Client: A tyrosine on a loop, offering both an aromatic face and a hydroxyl, stands out in the site I am looking at. The target is the PpiC domain of the chaperone SurA from Buchnera aphidicola subsp. Schizaphis graminum, and the binder is an antibody Fv.

The target sequence is: TTEFHIQHCLIRPSVILDDKQAKNSIYYIYNNIKNKKYSFDYAVQKLSHDVYSSHKKGDLGWISTDFFSNDFRNFLTDLRKNEISKPIKSNFGWHIIKLLD

The starting Fv is: VH: EVQLVESGGGLVQPGGSLRLSCAASGFTFSNYFMNWVRQAPGKGLEWVGQIIIMFYGYTTHYAESVKGRFTISRDDSKNSLYLQMNSLKTEDTAVYYCARNSEGGRSIAYWGQGTTVTVSS VL: DIVMTQTPLSLSVTPGQPASISCKSSQSLVYRVIHFFLNWVLQKPGQSPQRLIYEVFNRSSGVPDRFSGSGSGTDFTLKISRVEAEDVGVYYCMQSLLTSTFGQGTKLEIK

Here is the predicted structure of the unmutated complex.
């Protein structure tokens, strides 16, 4: 079983932030990280909507590939160590993923 | 349709143990946070604890009143939620409800019919 | 733990009259400005609890529009514009930020 150690930043749609607005927001965050306006860690600490991980720099721990969808698994295999992903959507909302190992 | 059916309640002496089960159907069980909530006779609702999903490492959280005595587990392959209750006290006498969060883990949205646990000499 | 305090604990209302229930939390239930972790649950006599209102403002399916929720931060209110006989039961506010906690409950009865 292959495992990945990942962090994530999440923008979650709500009754006052629809899916399109959430997508725009996560892409804005992505571009700011890529343009070095702030770090991934800063974005998670200040902006992530994931109440469960934001205080842990978005760290989700080691996750087995056996539990991922094929799309998500393929996505993770294309990342390099310490690389952030382009935004991706899940049932939780819009994510930026950073591969730690 | 979403269904949650609790079982395993009964009469047990103080200090004893009991294991409750909740059978889930009508939804993809592995995607949802699950809870146990109890209600003592004539009293209000008390959250017992929660087990979340694989994405967050199946973490459990418990009310202070049950920490160290109760253990929540799930078997996603069997669409089942469990509550292992050890060192039972008369104060644990209650109807125990299985409860599912809404999609995305926000809040309790669906409730079962409950199973009754009586802790008495 | 987040403490939830409801007032009043009991209401006796003439049919057709309004009712209002207050819920206060020991911490803000608004996360990142836009995510609201306050819900209302109704338990009718002899029944399992059921979700009434979620995320402060949203009625669950089948809930009549005479029920409305409001509030932000630590202060929240459930209003019933015109109480009907089928509204009897116990109303609980519930926070769901990381764990869950219920208020003490408000028993609604008909005069």
């Amino acid at each position: 079983t292959t495992e990945f150690h990942i962090q994530h930043c999440l923008i979650r749609p709500s009754v006052i932030l629809d899916d399109k607005q959430a997508k725009n927001s996560i892409y804005y965050i992505y571009n700011n990280i890529k343009n070095k306006k702030y770090s991934f860690d800063y974005a998670v600490q200040k902006l992530s909507h994931d109440v469960y991980s934001s205080h842990k720099k978005g760290d989700l721990g080691w996750i087995s590939t056996d539990f991922f969808s094929n799309d998500f698994r393929n996505f993770l295999t294309d990342l390099r160590k310490n690389e952030i992903s382009k935004p991706i959507k899940s049932n939780f909302g819009w994510h930026i993923i950073k591969l730690l190992d | 349709e979403v269904q949650l059916v609790e079982s395993g309640g009964g009469l047990v002496q103080p200090g004893g143990s009991l294991r409750l089960s909740c059978a889930a159907s009508g939804f993809t069980f592995s995607n949802y946070f699950m809870n146990w909530v109890r209600q003592a006779p004539g009293k209000g609702l008390e959250w017992v604890g929660q087990i979340i999903i694989m994405f967050y490492g199946y973490t459990t959280h418990y009310a202070e009143s049950v920490k160290g005595r109760f253990t929540i587990s799930r078997d996603d392959s069997k669409n089942s939620l469990y509550l292992q209750m050890n060192s039972l006290k008369t104060e644990d006498t209650a109807v125990y409800y299985c409860a599912r969060n809404s999609e995305g883990g926000r809040s309790i949205a669906y409730w079962g019919q409950g199973t009754t646990v009586t802790v008495s000499s | 733990d987040i403490v939830m305090t409801q007032t009043p604990l009991s209401l006796s209302v003439t049919p057709g009259q309004p009712a209002s229930i207050s819920c206060k939390s020991s911490q803000s239930l608004v996360y990142r400005v836009i995510h609201f972790f306050l819900n209302w649950v109704l338990q009718k006599p002899g029944q399992s609890p059921q979700r009434l209102i979620y995320e402060v403002f949203n009625r669950s399916s089948g809930v009549p529009d005479r029920f409305s929720g409001s509030g932000s931060g630590t202060d929240f209110t459930l209003k019933i514009s015109r109480v009907e006989a089928e509204d009897v039961g116990v109303y609980y506010c519930m926070q769901s930020l990381l764990t869950s906690t219920f208020g003490q409950g408000t028993k609604l009865e008909i005069k």

Consultant: That is Tyr52. Target residues carry no prefix, while H: and L: mark the antibody's heavy and light chains, each numbered sequentially. Every structure and binding effect here is computed, and none is measured.

Client: Is the predicted effect of H:Arg106 to Ser on affinity positive, negative, or null?

Consultant: Negative. This CDR-H3 replacement trades a long, positive side chain for a short, neutral one. Neither the start nor the variant is placed reliably on the target, so I cannot tie the loss to a contact.

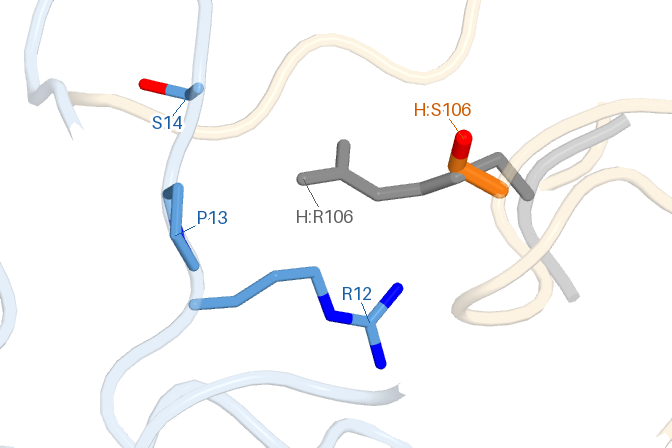
H:Arg106 to Ser with Arg12, Pro13 and Ser14; close-ups show the old side chain in gray, the new one in orange and target residues in blue. Only one of the repeated predictions is pictured each time, with dashes for its possible hydrogen bonds; the text follows the consensus of the predictions, so the two can differ.

Client: How does H:Ile53 to Glu look for binding?

Consultant: Poor; predicted binding deteriorates relative to the start. A branched hydrocarbon in CDR-H2 becomes an acid. The position may prefer a nonpolar group, though the docking is too uncertain to show why.

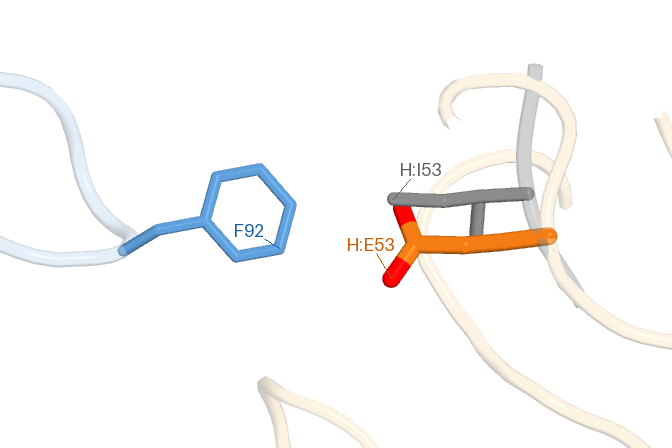
H:Ile53 to Glu, shown with the target's Phe92.

Client: Should I expect H:Phe55 to Arg, together with L:Tyr31 to Met, to leave binding intact, or change it?

Consultant: Change it, for the worse, according to the prediction. CDR-H2 and CDR-L1 each lose an aromatic ring, and the former gains a charge. With both replacements made together and no dependable structure, neither can be singled out.

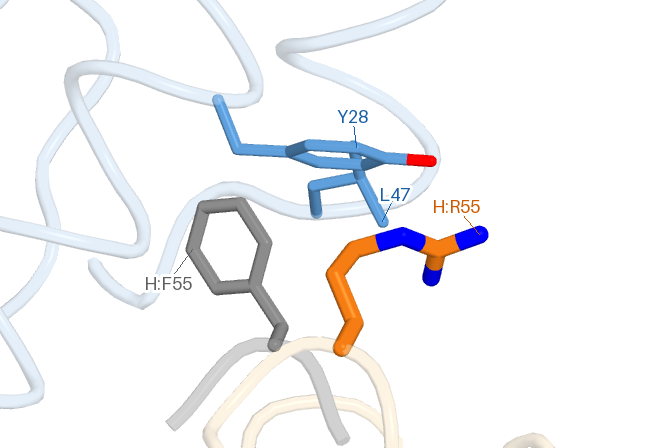
H:Phe55 to Arg with Tyr28 and Leu47, the old binder laid onto the new pose.

Client: Is the effect of H:Tyr56 to His positive, negative, or null?

Consultant: Negative for predicted affinity. Histidine keeps a ring at this CDR-H2 position, but a smaller, more polar one with no hydroxyl. Reach or surface area may matter, although there are no trustworthy contacts to check.

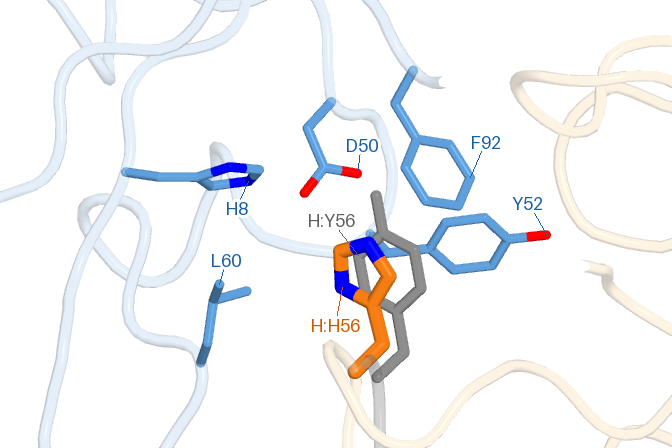
H:Tyr56 to His among His8, Asp50, Tyr52, Leu60 and Phe92.

Client: How does L:Leu98 to Pro look?

Consultant: Poor; modelled binding weakens. Proline restricts the backbone and offers less outward reach than leucine, so it could alter either the shape or the surface of CDR-L3. The complex remains too ill-defined to tell.

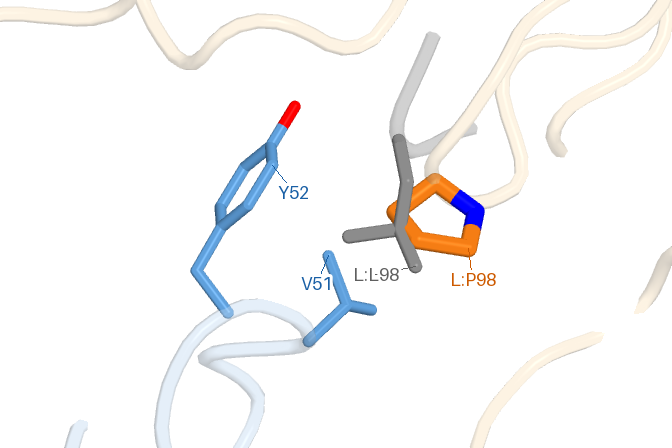
L:Leu98 to Pro, shown with Val51 and Tyr52.

Client: Should I expect L:His35 to Tyr to leave binding intact, or change it?

Consultant: Expect a change for the worse. The larger ring moves this CDR-L1 residue's hydrogen-bonding group farther out, which might suit its partners less well. Without a settled pose, that is only an inference.

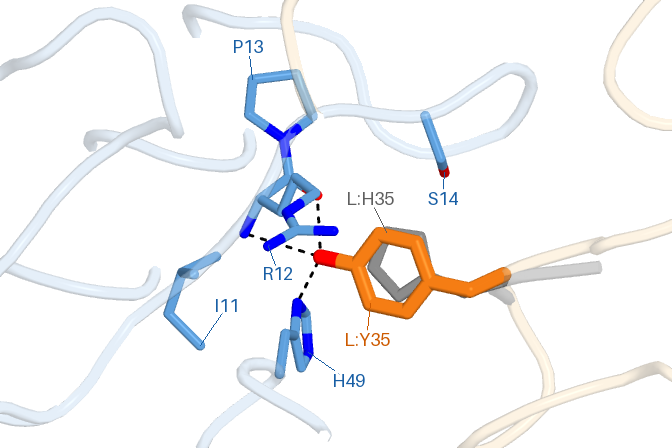
L:His35 to Tyr with Ile11, Arg12, Pro13, Ser14 and His49.

Client: Is H:Phe33 to Asp positive, negative, or null for affinity?

Consultant: Negative, as modelled. CDR-H1 gives up a broad nonpolar face for a small carboxylate that is costly to bury. That is a plausible cause, but no reliable geometry backs it.

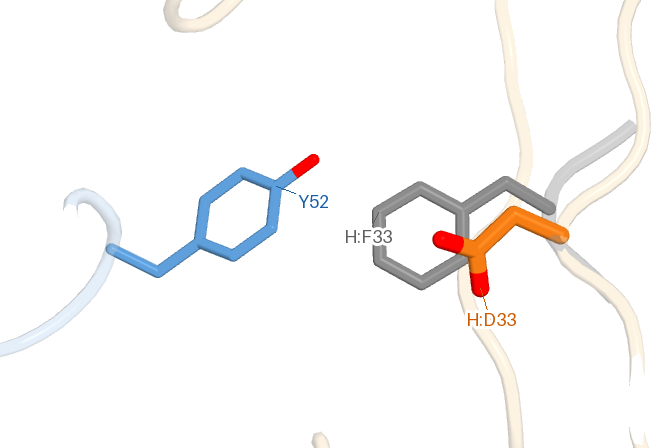
H:Phe33 to Asp, shown with the target's Tyr52.

Client: How does L:Arg32 to His look for binding?

Consultant: Poor; computed binding deteriorates. Histidine is shorter and mostly neutral, so CDR-L1 loses reach, charge and hydrogen-bond donors. The uncertain placement leaves open which of these matters.

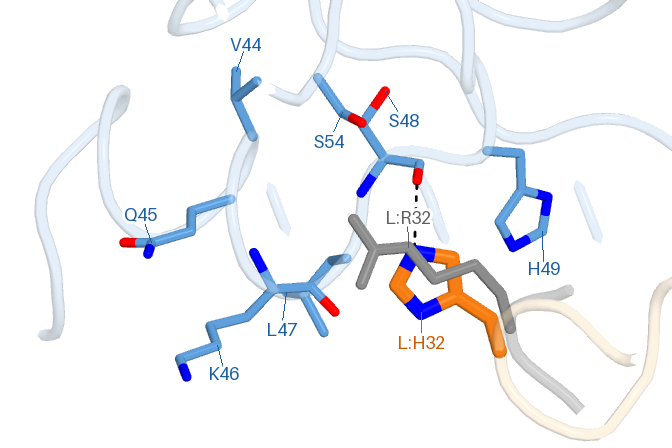
L:Arg32 to His with the target stretch from Val44 to His49, and Ser54.

Client: Would pairing L:Arg32 to His with L:His35 to Asp leave binding intact, or change it?

Consultant: Change it, with a worse prediction than the start. The pair shifts CDR-L1 toward negative charge, again without a credible pose. Since the first replacement is unfavorable alone, I cannot say what the aspartate contributes.

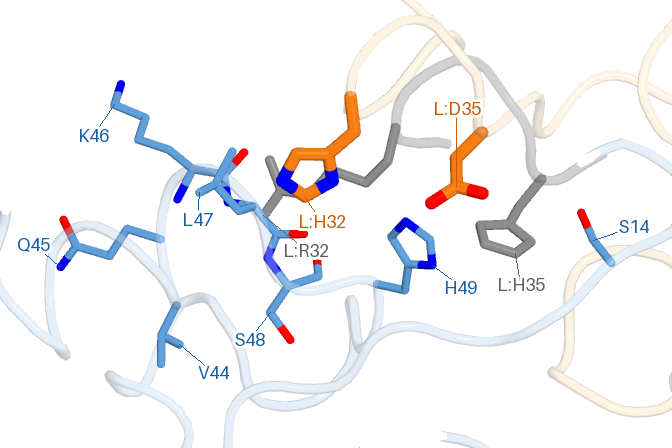
L:Arg32 to His and L:His35 to Asp, with Ser14 and Val44 through His49.

Client: Is the effect of L:Leu98 to Met positive, negative, or null?

Consultant: Null, with predicted affinity about the same. Methionine is nonpolar and similar in bulk, so it may be an adequate stand-in, though its contacts are unresolved. The start remains the current lead.

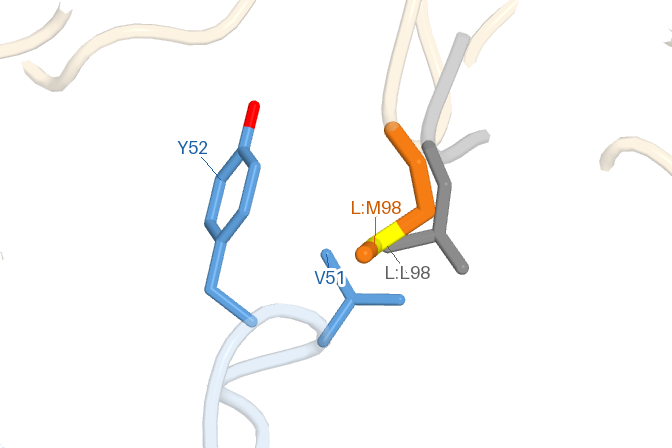
L:Leu98 to Met, shown with Val51 and Tyr52.

Client: And how does L:Leu98 to Asp look?

Consultant: Poor; predicted binding declines. There is no firm pose, but leucine and methionine both outrank proline and aspartate, suggesting that this position prefers a fairly long hydrophobic side chain. None of the replacements so far is carried forward.

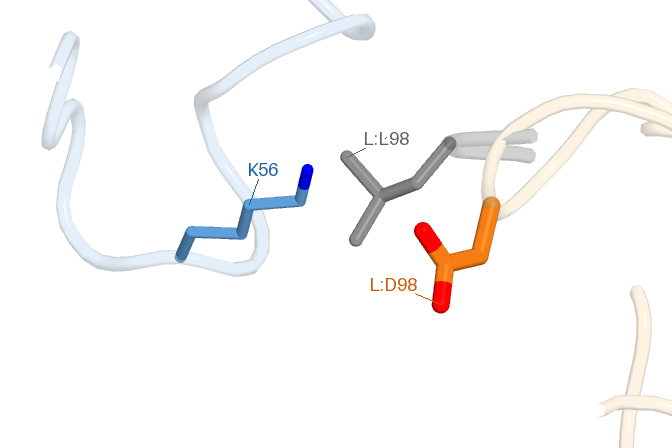
L:Leu98 to Asp with Lys56, the old binder laid onto the new pose.

Client: Should I expect H:Met54 to Gly, together with L:Leu97 to Tyr, to leave binding intact, or change it?

Consultant: Change it, for the better, in the prediction. This variant becomes the current lead and, unlike the start, has a well-defined pose. In CDR-L3, L:Tyr97 rests against Val51, while H:Gly54 in CDR-H2 only grazes Ile63 and Phe67.

The tyrosine ring may give the valine a broader surface to lean on, and removing the methionine side chain may let CDR-H2 approach the target. Because the replacements arrive together, the credit belongs to the pair.

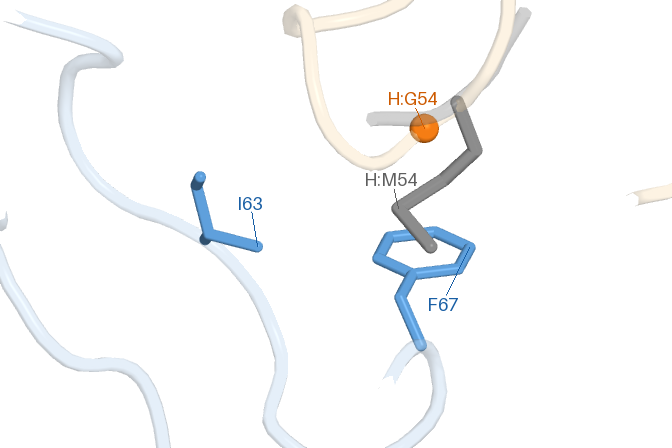
H:Met54 to Gly, shown with Ile63 and Phe67.

Client: On that lead, is the effect of H:Gly57 to Arg positive, negative, or null?

Consultant: Negative, and the predicted loss is large. This CDR-H2 glycine has no consistent contact with the target, and with arginine the Fv no longer docks convincingly. No lost glycine contact explains that; perhaps the loop cannot accommodate a bulky residue in this particular sequence. The current lead stands.

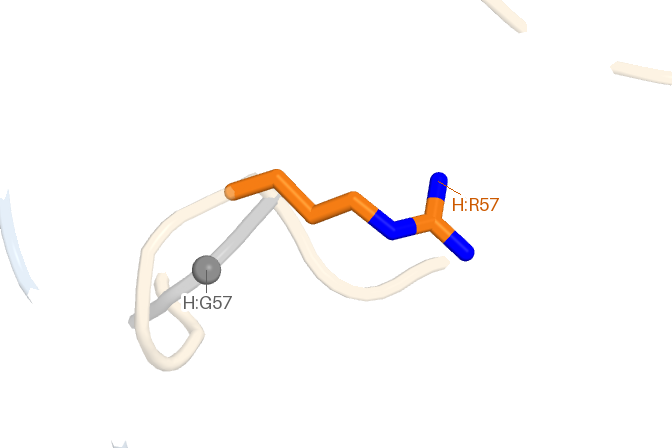
H:Gly57 to Arg, the variant laid onto the earlier design's pose, with no target residue close enough to draw.

Client: How does L:Ile34 to Val look for binding?

Consultant: Promising: predicted binding improves, and valine joins the current lead. Like isoleucine, it hydrogen-bonds through its backbone to Ser14 and lies against Ile16 and Leu17, but it no longer reaches His49. Nearby in CDR-L1, L:Phe36 gains contact with Ile16, while in CDR-H3, H:Glu103 loses its hydrogen bond to Asn91.

Valine keeps the branched, nonpolar shape with one carbon fewer. That trim may let the loop settle better against the hydrophobic patch around Ile16, outweighing what is lost.

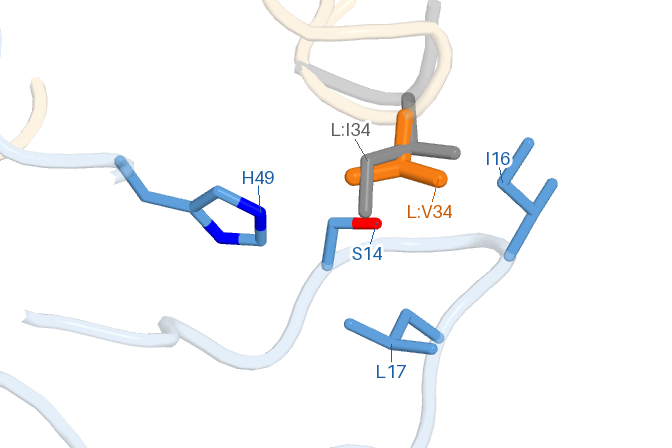
L:Ile34 to Val with Ser14, Ile16, Leu17 and His49.

Client: Should I expect H:Ile52 to Leu to leave binding intact, or change it?

Consultant: Expect a change for the better, so this is carried forward too. Both side chains sit against the target's Tyr52, and the hydrogen bond from H:Glu103 to Asn91 returns. Leucine has the same volume but branches farther from the backbone. I infer that the new shape in CDR-H2 fits the tyrosine ring differently and subtly reseats the heavy chain.

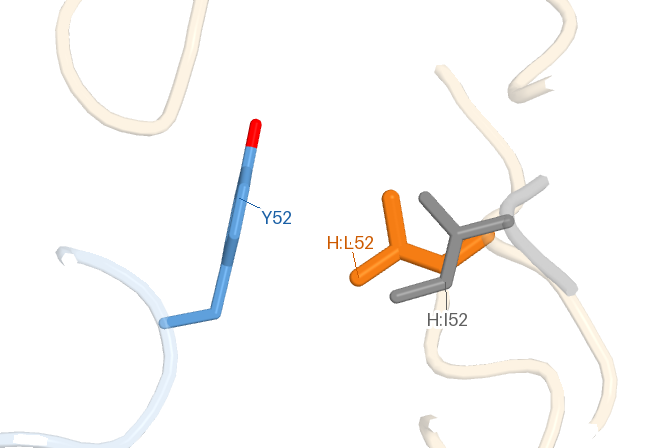
H:Ile52 to Leu, shown with the target's Tyr52.

Client: With those in place, is H:Gly57 to Arg positive, negative, or null for affinity?

Consultant: Positive, as predicted here, and the variant becomes the current lead. Where glycine has no lasting partner, arginine lies against Gly61, on a target strand. Having no side chain, Gly61 may leave room for a long residue to rest along the backbone.

The same replacement fares far worse without L:Val34 and H:Leu52. The nearby leucine could be responsible, but no variant separates the two, and the contacts do not explain the reversal. A verdict on a replacement can depend on the sequence around it.

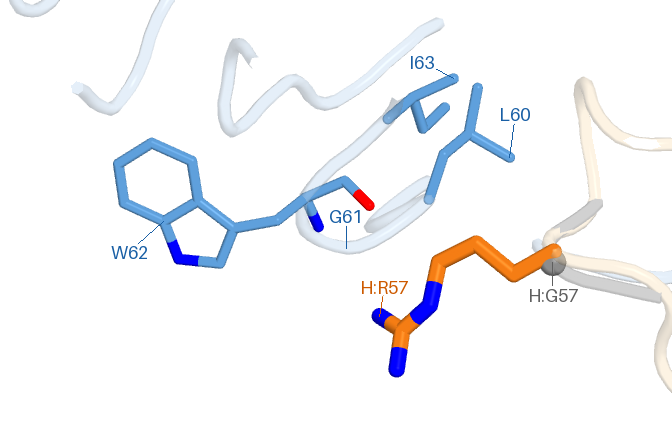
H:Gly57 to Arg with Leu60, Gly61, Trp62 and Ile63.

Client: How does L:His35 to Tyr look in this background?

Consultant: Poor; modelled binding deteriorates, so histidine stays. It nestles against Arg12 and His49, hydrogen-bonding to the backbone of the first and to the second as well. Tyrosine keeps the packing and the backbone bond, adds another bond to Arg12 and touches Ser14, but loses the bond to His49. Meanwhile, L:Arg32 gains packing against Ser48 and loses its bond to the Lys46 backbone.

The compact histidine seems better sized to bridge the two target loops without disturbing its neighbor. Added contacts need not make up for well-placed ones.

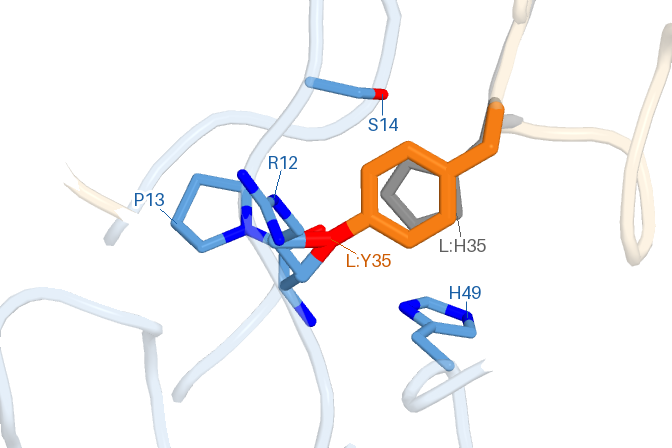
L:His35 to Tyr with Arg12, Pro13, Ser14 and His49.

Client: Should I expect L:Arg32 to Gln to leave binding intact, or change it?

Consultant: Change it, for the worse, by the prediction, so arginine is kept. It donates hydrogen bonds to the backbones of Val44, Gln45, Lys46 and Ser48, and lies along Lys46, Leu47 and His49. Glutamine loses the bonds to Val44 and Gln45 and the packing against Lys46, retaining the rest.

A target helix ends here, exposing carbonyl oxygens that suit a long, positive side chain. Arginine probably caps that helix end, which would also account for the shorter histidine faring poorly in the starting design.

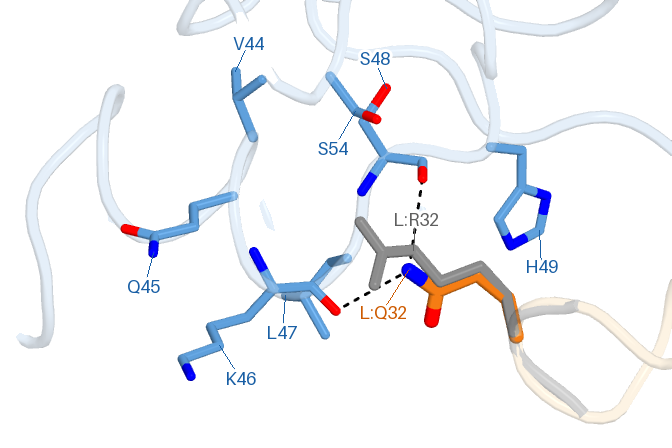
L:Arg32 to Gln with Val44 through His49, and Ser54.

Client: Which design ranks highest overall?

Consultant: The current lead, which carries H:Ile52 to Leu, H:Met54 to Gly, H:Gly57 to Arg, L:Ile34 to Val and L:Leu97 to Tyr. Its predicted binding is far better than that of the start, and its interface is modelled with confidence.

Its sequence is: VH: EVQLVESGGGLVQPGGSLRLSCAASGFTFSNYFMNWVRQAPGKGLEWVGQILIGFYRYTTHYAESVKGRFTISRDDSKNSLYLQMNSLKTEDTAVYYCARNSEGGRSIAYWGQGTTVTVSS VL: DIVMTQTPLSLSVTPGQPASISCKSSQSLVYRVVHFFLNWVLQKPGQSPQRLIYEVFNRSSGVPDRFSGSGSGTDFTLKISRVEAEDVGVYYCMQSYLTSTFGQGTKLEIK

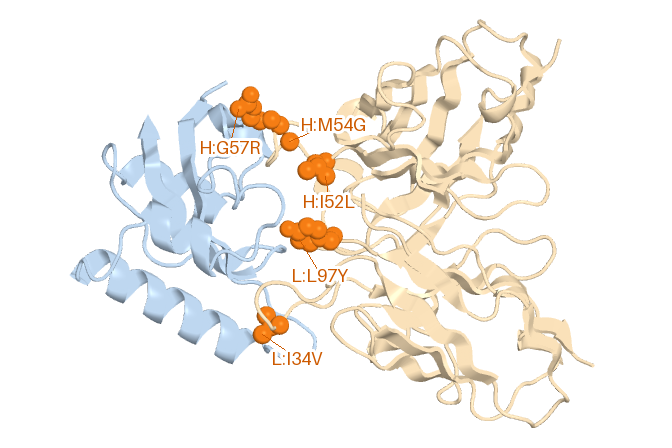
The whole final complex, with the target in pale blue, the binder in pale orange and side chains that differ from the start as orange spheres.

Client: What does this target want from a binder?

Consultant: The predictions favor a nonpolar, largely aromatic surround for Val51 and Tyr52. H:Phe33, H:Leu52, H:Tyr56 and L:Leu98 gather around the tyrosine, while L:Tyr31, L:Phe37 and L:Tyr97 help cover the valine. H:Tyr56 also hydrogen-bonds to Asp50, H:Ile53 meets Phe92, and H:Phe55 sits among His8, Leu60, Phe68 and Phe72.

At the polar parts of the site, they favor side chains that reach the target's backbone: L:Arg32 at the helix end, L:His35 between Arg12 and His49, and H:Arg106 at Pro13, despite the like charge of Arg12 nearby. They also favor compact L:Val34, H:Gly54 paired with L:Tyr97, and H:Arg57 in the background containing H:Leu52 and L:Val34.

They disfavor acids in place of H:Phe33, H:Ile53 or L:Leu98, proline for L:Leu98, histidine for H:Tyr56 and serine for H:Arg106, although those comparisons rest on uncertain poses. The best-supported cautions, each seen in two backgrounds, are against shortening L:Arg32 and against enlarging L:His35 to tyrosine.